# Pairing a minibinder with a bacterial thioesterase domain

A phenylalanine on one strand of this bacterial thioesterase domain-containing protein offers a partner two things: a backbone to pair with and a ring to lean against. The starting design, an 80-residue minibinder, lays its first strand alongside it.

Target sequence: MPSEYKLRRRVQFYETDVAGIVHFSWFFRYMEEAEHALWREAGLSIHPPESDIGWPRVAASCDFHGALRFEDEFDVSIRVEAVTRKTIRYACLLTRGDTKIATGSLTIACVRKRPNQSMESIEIPADIAARFQVSSHE

Starting binder: QSPNDPPERRLEMWYNERGERVWRLIYARGDVRIEVIVTRDRVVFTISIGDESLRFEGPASLADEAFDLAERLVQLLDAQ

The two are predicted to dock like this:
Amino acid sequence: MPSEYKLRRRVQFYETDVAGIVHFSWFFRYMEEAEHALWREAGLSIHPPESDIGWPRVAASCDFHGALRFEDEFDVSIRVEAVTRKTIRYACLLTRGDTKIATGSLTIACVRKRPNQSMESIEIPADIAARFQVSSHE
Amino acid sequence: QSPNDPPERRLEMWYNERGERVWRLIYARGDVRIEVIVTRDRVVFTISIGDESLRFEGPASLADEAFDLAERLVQLLDAQ
């Protein structure tokens, strides 16, 4: 059961500003790409068609330590830090080689999607929770 | 924070007790701190230098302008 995943990226020109540096908003997008890949490694899609379960992002943070520039190759490492009855929290680390670029955290909550009603906070289905292994580093 | 320490630069999002989505951008380097907080209706921009601070508050429709100002100030301060 996967508890972590490492996504390799290369900075694209449209991700950079006029100074040639990746705009900070892209860092959350990179982390979400790694999250989706971790779900695929677990044999799951985070948003399968016809599902009445949703996973809204309820918290996120990113500490920026270095810059990424056009054509830089970097890694986005994501690990499951905690699984509660209703939430999953990840820790993320972005690196360029040995250089720390950013650290981050993402938290999602399990909800039931209902037509014409507010989403309902629910417990994570056991078959989904079993697909993830919490990192021993927490 | 020492002038030789790497600057703190942090963006975070959460939901407050009223169920509102909150964004907070923090930049800190030496004795300079910039904070932008955006809620559903408001944006609050704070800059502190040493013991002096300025606080500006406006409608959330100005949030992009506040983030752009903070980003520009960070770039100018990092160029020093």

Every structure and binding outcome here is computed, with nothing measured at the bench. Each round alters the baseline, meaning the best design so far.

## Round 1: R9A

Binder R9, on the first strand, touches target F24 and F64 and pairs with the F64 backbone. The R9A variant shows essentially unchanged predicted binding and is not kept. Alanine preserves both interactions with F64, so the long side chain appears dispensable.

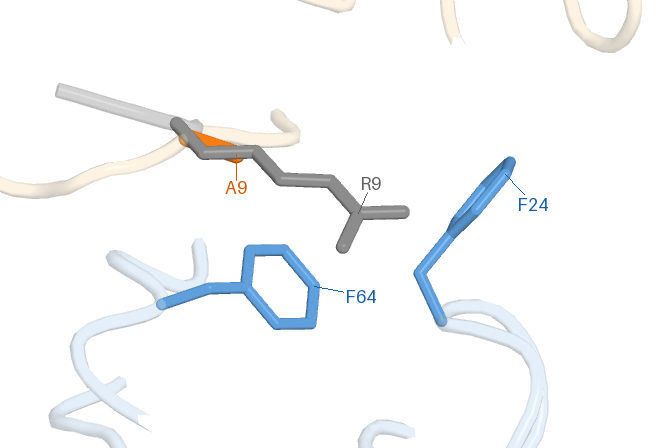
R9A beside target F24 and F64, with the old side chain gray, the new one orange and target residues blue. Each close-up shows one of several predicted models, with close polar atoms joined by dashes; the text counts only contacts that most of the models share.

## Round 2: R10I

Next along the binder strand, R10 hydrogen-bonds to target S61 and forms a salt bridge with D63. The predicted affinity with R10I trails the baseline's by far. No reliable docking emerges, plausibly because isoleucine can replace neither polar interaction.

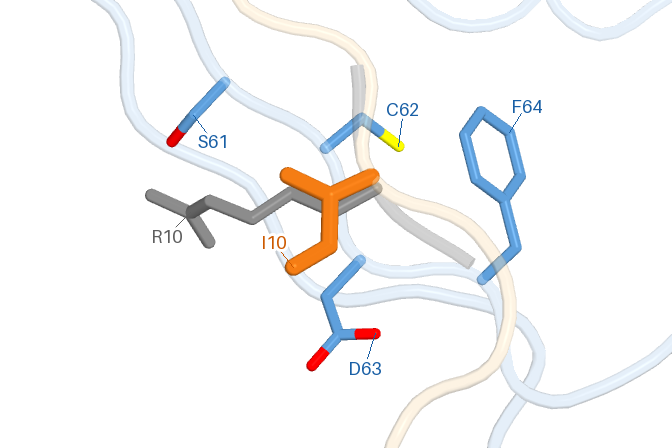
R10I with target S61, C62, D63 and F64.

## Round 3: R9N/L11E/E71D

Binder R9, L11 and helix residue E71 all touch target F24, with L11 also meeting F28 and F64. The model suggests that R9N/L11E/E71D leaves affinity far lower, with no dependable placement. A carboxylate among phenylalanines is my suspect, though no change is isolated.

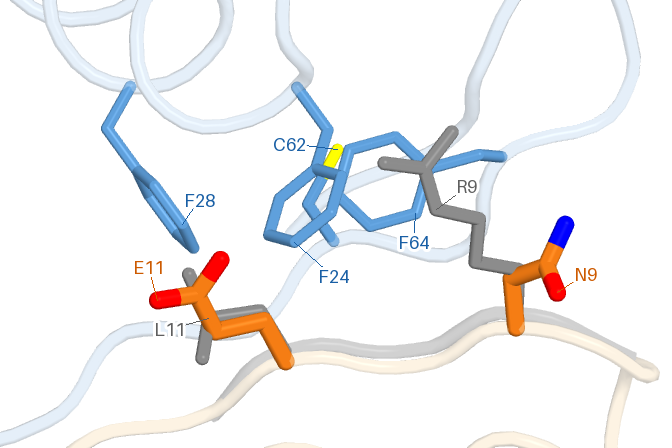
L11E and R9N with target F24, F28, C62 and F64.

## Round 4: P7A

Binder P7 lies in a loop with no consistent target contact. The P7A variant is expected to bind about as well as the baseline, which stays. Alanine finds no steady partner either, so little seems at stake.

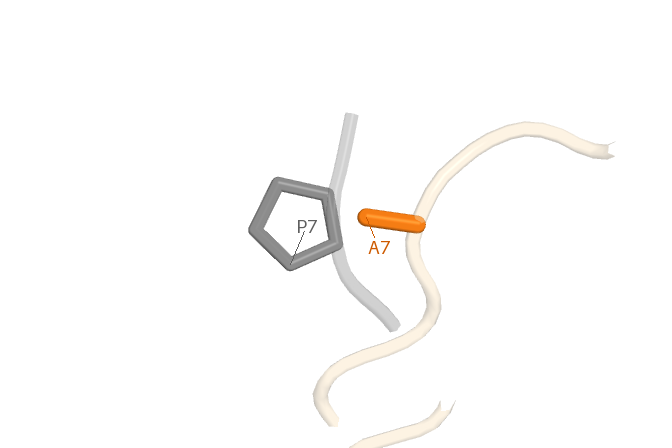
P7A, with no target residue near enough to draw.

## Round 5: L11A

Binder L11 sits against target F24, F28 and F64 while pairing with the C62 backbone. The L11A variant shows improved predicted binding and becomes the baseline. Alanine keeps all these contacts, so its methyl probably fits beneath the rings with less crowding.

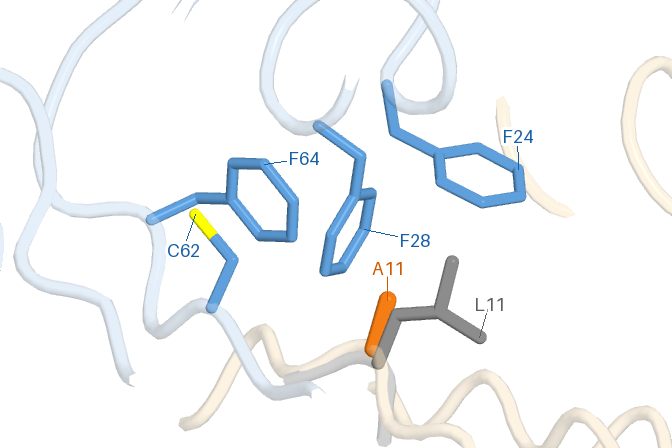
L11A among target F24, F28, C62 and F64.

## Round 6: W14M/F67W/Q75N

Binder strand residue W14 grazes target V58; on the binder helix, F67 rests on target F24 and Q75 brushes D17, A19 and I21. The computed affinity with W14M/F67W/Q75N falls below the baseline's. Methionine still grazes V58, tryptophan adds target H23, and asparagine has no stable contact. The contacts do not identify a culprit.

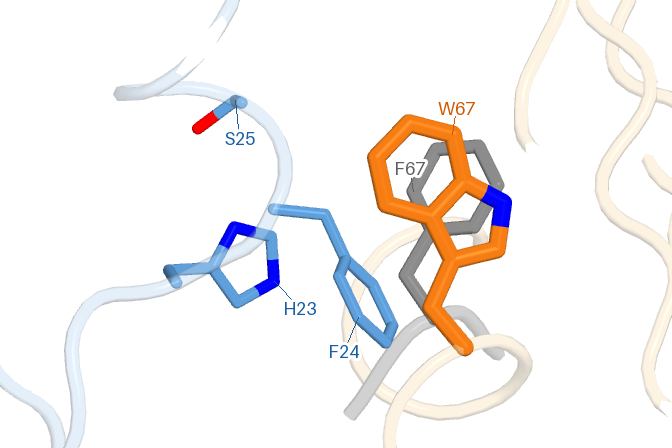
F67W with target H23, F24 and S25.

## Round 7: M13V

Binder M13 extends from the first strand over target R57, V58 and A59. The model puts affinity far lower after M13V. Valine keeps the backbone bond to target A60 and rests against it, but loses the other packing, apparently for want of methionine's reach.

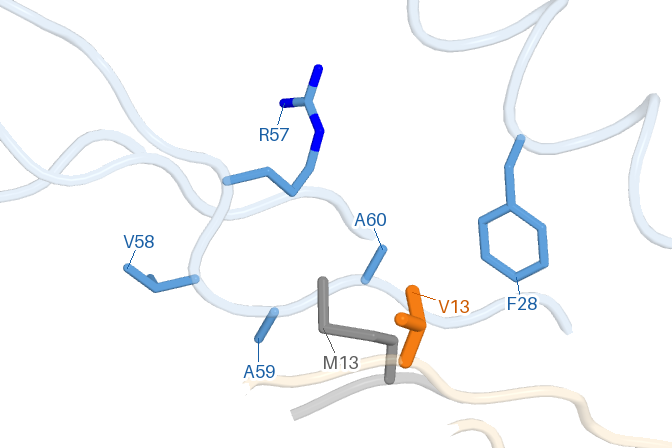
M13V with target F28 and R57 through A60.

## Round 8: R9P

In this baseline, binder R9 touches target F64 and bonds to its backbone. R9P is expected to leave the binder much less able to bind. No convincing complex forms, perhaps because proline's ring restricts the backbone where the strands pair.

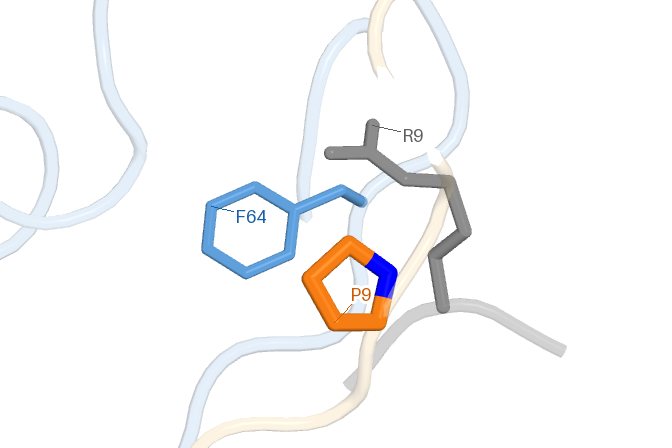
R9P beside target F64.

## Round 9: R9G

R9G removes the same binder side chain from target F64 altogether. Predicted binding is about unchanged, and the baseline stands. Glycine retains the backbone bond, while L25 and Y27 on the binder's second strand now meet F64, possibly compensating.

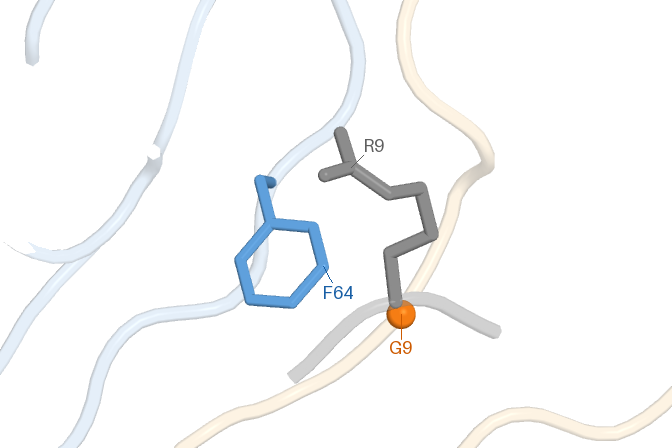
R9G beside target F64.

## Round 10: R9G/E71Q/Q75N

The change beside target F64 returns with two on the binder helix, where E71 has no steady contact and Q75 skims target D17, A19 and I21. The predicted affinity with R9G/E71Q/Q75N exceeds the baseline's, and all three carry forward.

Binder N75 now hydrogen-bonds to target D17, Q71 lightly touches target D17, H23 and F24, and Y27 meets target F64. Since R9G alone is neutral, the helix changes probably contribute, perhaps partly by removing a negative charge near D17. Their shares cannot be separated.

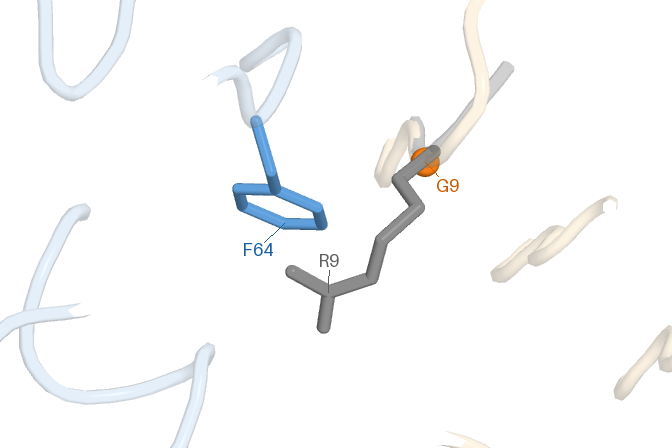
The R9G change with target F64.

## Round 11: A11P/L25V/F67V

Binder A11, L25 and F67 converge on target F24, and A11 also pairs with target C62. The model suggests that A11P/L25V/F67V leaves affinity far lower. The binder has no trustworthy placement. Proline cannot donate a backbone hydrogen bond and the valines may fall short of F24, but any of these could be responsible.

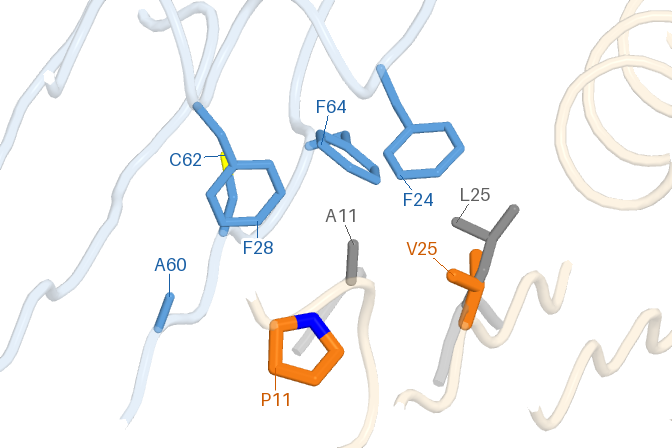
A11P and L25V laid onto the earlier design's pose, with target F24, F28, A60, C62 and F64.

## Round 12: E8Y

Binder E8, at the start of the first strand, has no lasting target contact. E8Y is expected to leave the binder better able to bind, and is adopted. Tyrosine lies against target F64, H65 and G66 and adds a backbone bond to F64, while binder Q71 bonds to the target F24 backbone. Extended pairing and packing likely help, as may removing an acid near target D63.

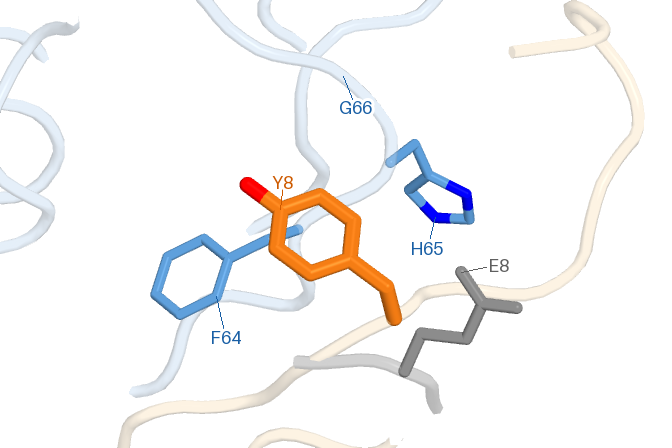
E8Y with target F64, H65 and G66.

## Round 13: A11L

A11L restores leucine where binder A11 faces target F24, F28 and F64. The variant shows reduced predicted binding. Local contacts survive, but binder Q71 loses target H23 and F24, and N75 loses target I21. The extra bulk seems to ease the helix away.

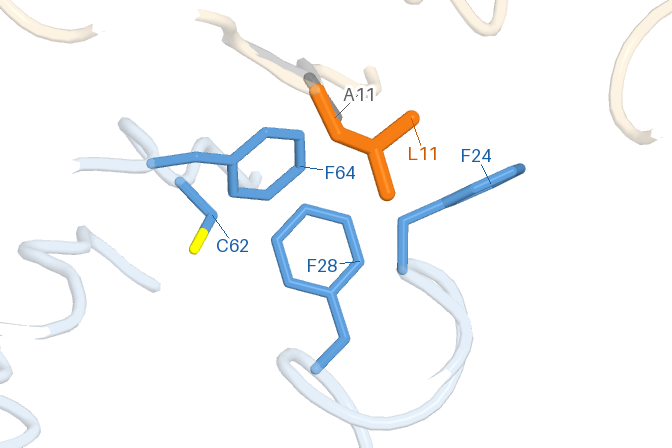
A11L among target F24, F28, C62 and F64.

## Round 14: P3S/D5L/A11L

The same change is joined by two in the binder loop, where P3 grazes target K100 and D5 makes a backbone hydrogen bond to target H65. Computed affinity with P3S/D5L/A11L lags far behind the baseline's. Both loop contacts persist, but binder D68 and Q71 let go of target H23, and Q71 loses its F24 bond. The drop exceeds that for A11L alone, suggesting a cost in the loop that its own contacts do not explain.

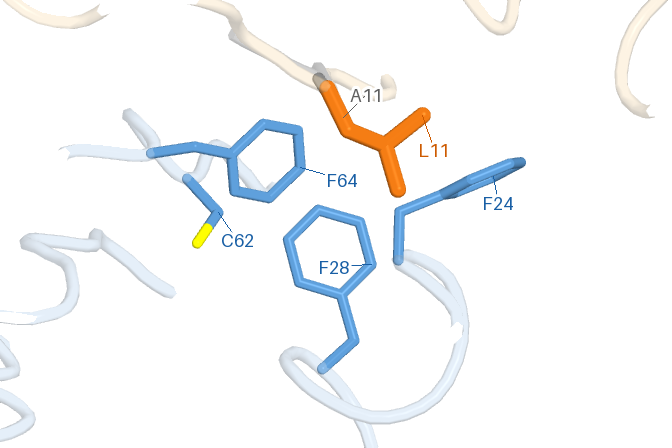
The A11L change with target F24, F28, C62 and F64.

## Round 15: G9P/M13V/D68S

Binder G9 pairs with target F64, M13 covers target R57 through A59, and helix residue D68 hydrogen-bonds to target H23. Modelled affinity after G9P/M13V/D68S is far lower. Proline keeps its backbone bond, but neighbouring Y8 loses its own. Valine shifts to target F28 and A60, and serine scarcely reaches H23. Proline and valine here each hurt in earlier rounds, so both plausibly contribute.

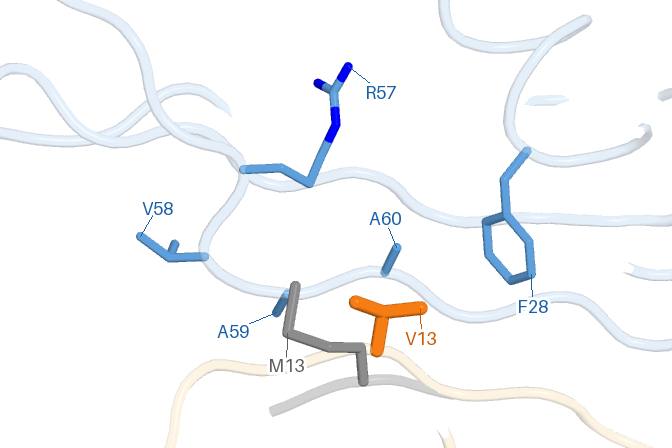
The M13V change with target F28 and R57 through A60.

## Round 16: Q71H

Binder Q71 leans on target H23 and bonds to the F24 backbone. The Q71H variant is predicted to be about as able to bind, so glutamine stays. Histidine touches target D17, I21 and H23 and hydrogen-bonds to D17, while binder N75 loses its bond there. It looks like an even trade.

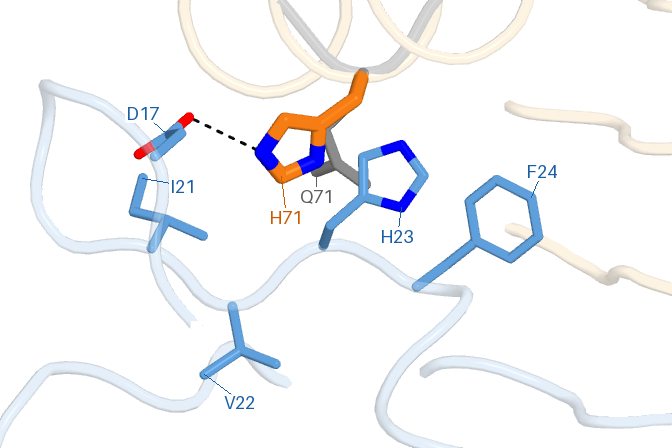
Q71H with target D17, I21, V22, H23 and F24.

## Round 17: Q71L

Q71L replaces that binder amide beside target H23 and F24 with a hydrocarbon. The variant shows weaker predicted binding. Leucine touches target D17 and H23, but its side chain cannot hydrogen-bond, and binder N75 loses target D17 and I21. This position appears to need a polar group.

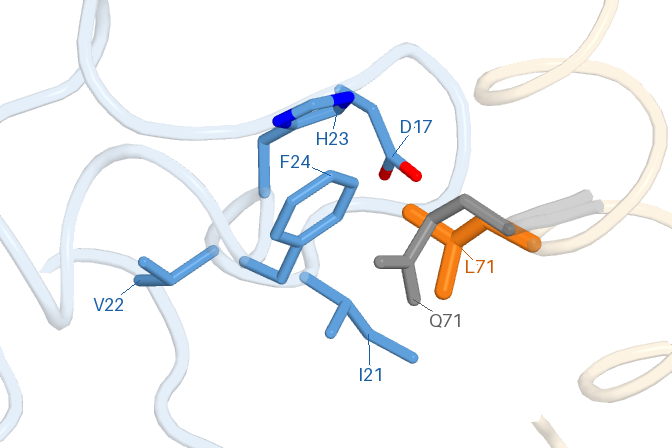
Q71L with target D17, I21, V22, H23 and F24.

## Round 18: D5V/Y8F/L25M

Binder D5 bonds to target H65, Y8 covers target F64 through G66, and L25 touches target F24. The predicted affinity with D5V/Y8F/L25M falls far short of the baseline's. Methionine keeps F24, but valine loses H65, phenylalanine retains only its backbone bond, and binder Y27 leaves target F64. The tyrosine hydroxyl may help seat the ring, though this round cannot isolate it.

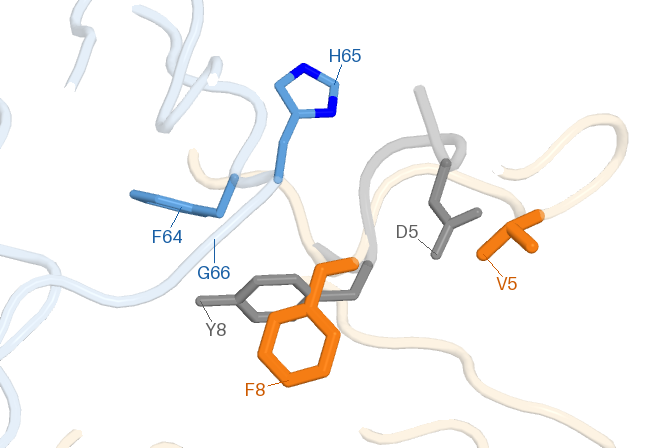
Y8F and D5V with target F64, H65 and G66.

## What this target wants

The best design comes from round 12 and carries E8Y/R9G/L11A/E71Q/Q75N. It is predicted to bind far better than the start, through a confidently modelled interface.

Final binder: QSPNDPPYGRAEMWYNERGERVWRLIYARGDVRIEVIVTRDRVVFTISIGDESLRFEGPASLADEAFDLAQRLVNLLDAQ

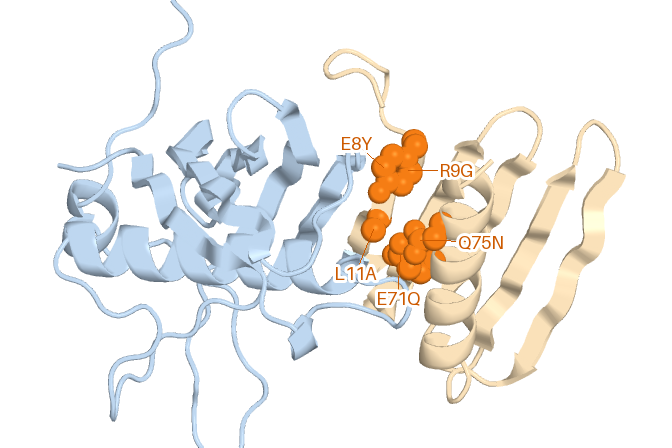
The final complex, target pale blue and binder pale orange, with side chains that differ from the start as orange spheres.

The predictions favor a binder strand paired with the backbone of target A60, C62 and F64. Along that strand they prefer tyrosine at 8, arginine at 10 opposite target D63, a small alanine at 11 among the phenylalanines, and a long methionine at 13 reaching target R57 through A59. Position 9 needs its backbone more than any side chain.

Binder W23, L25, Y27 and F67 cover the target's aromatic rings, although none is tested alone. Facing target D17 and H23, the favored helix offers hydrogen-bonding groups: aspartate at 68, glutamine or histidine at 71, and asparagine at 75. The predictions argue against proline in the pairing strand, bulk and probably charge at 11, isoleucine at 10, valine at 13, and a purely hydrophobic side chain at 71.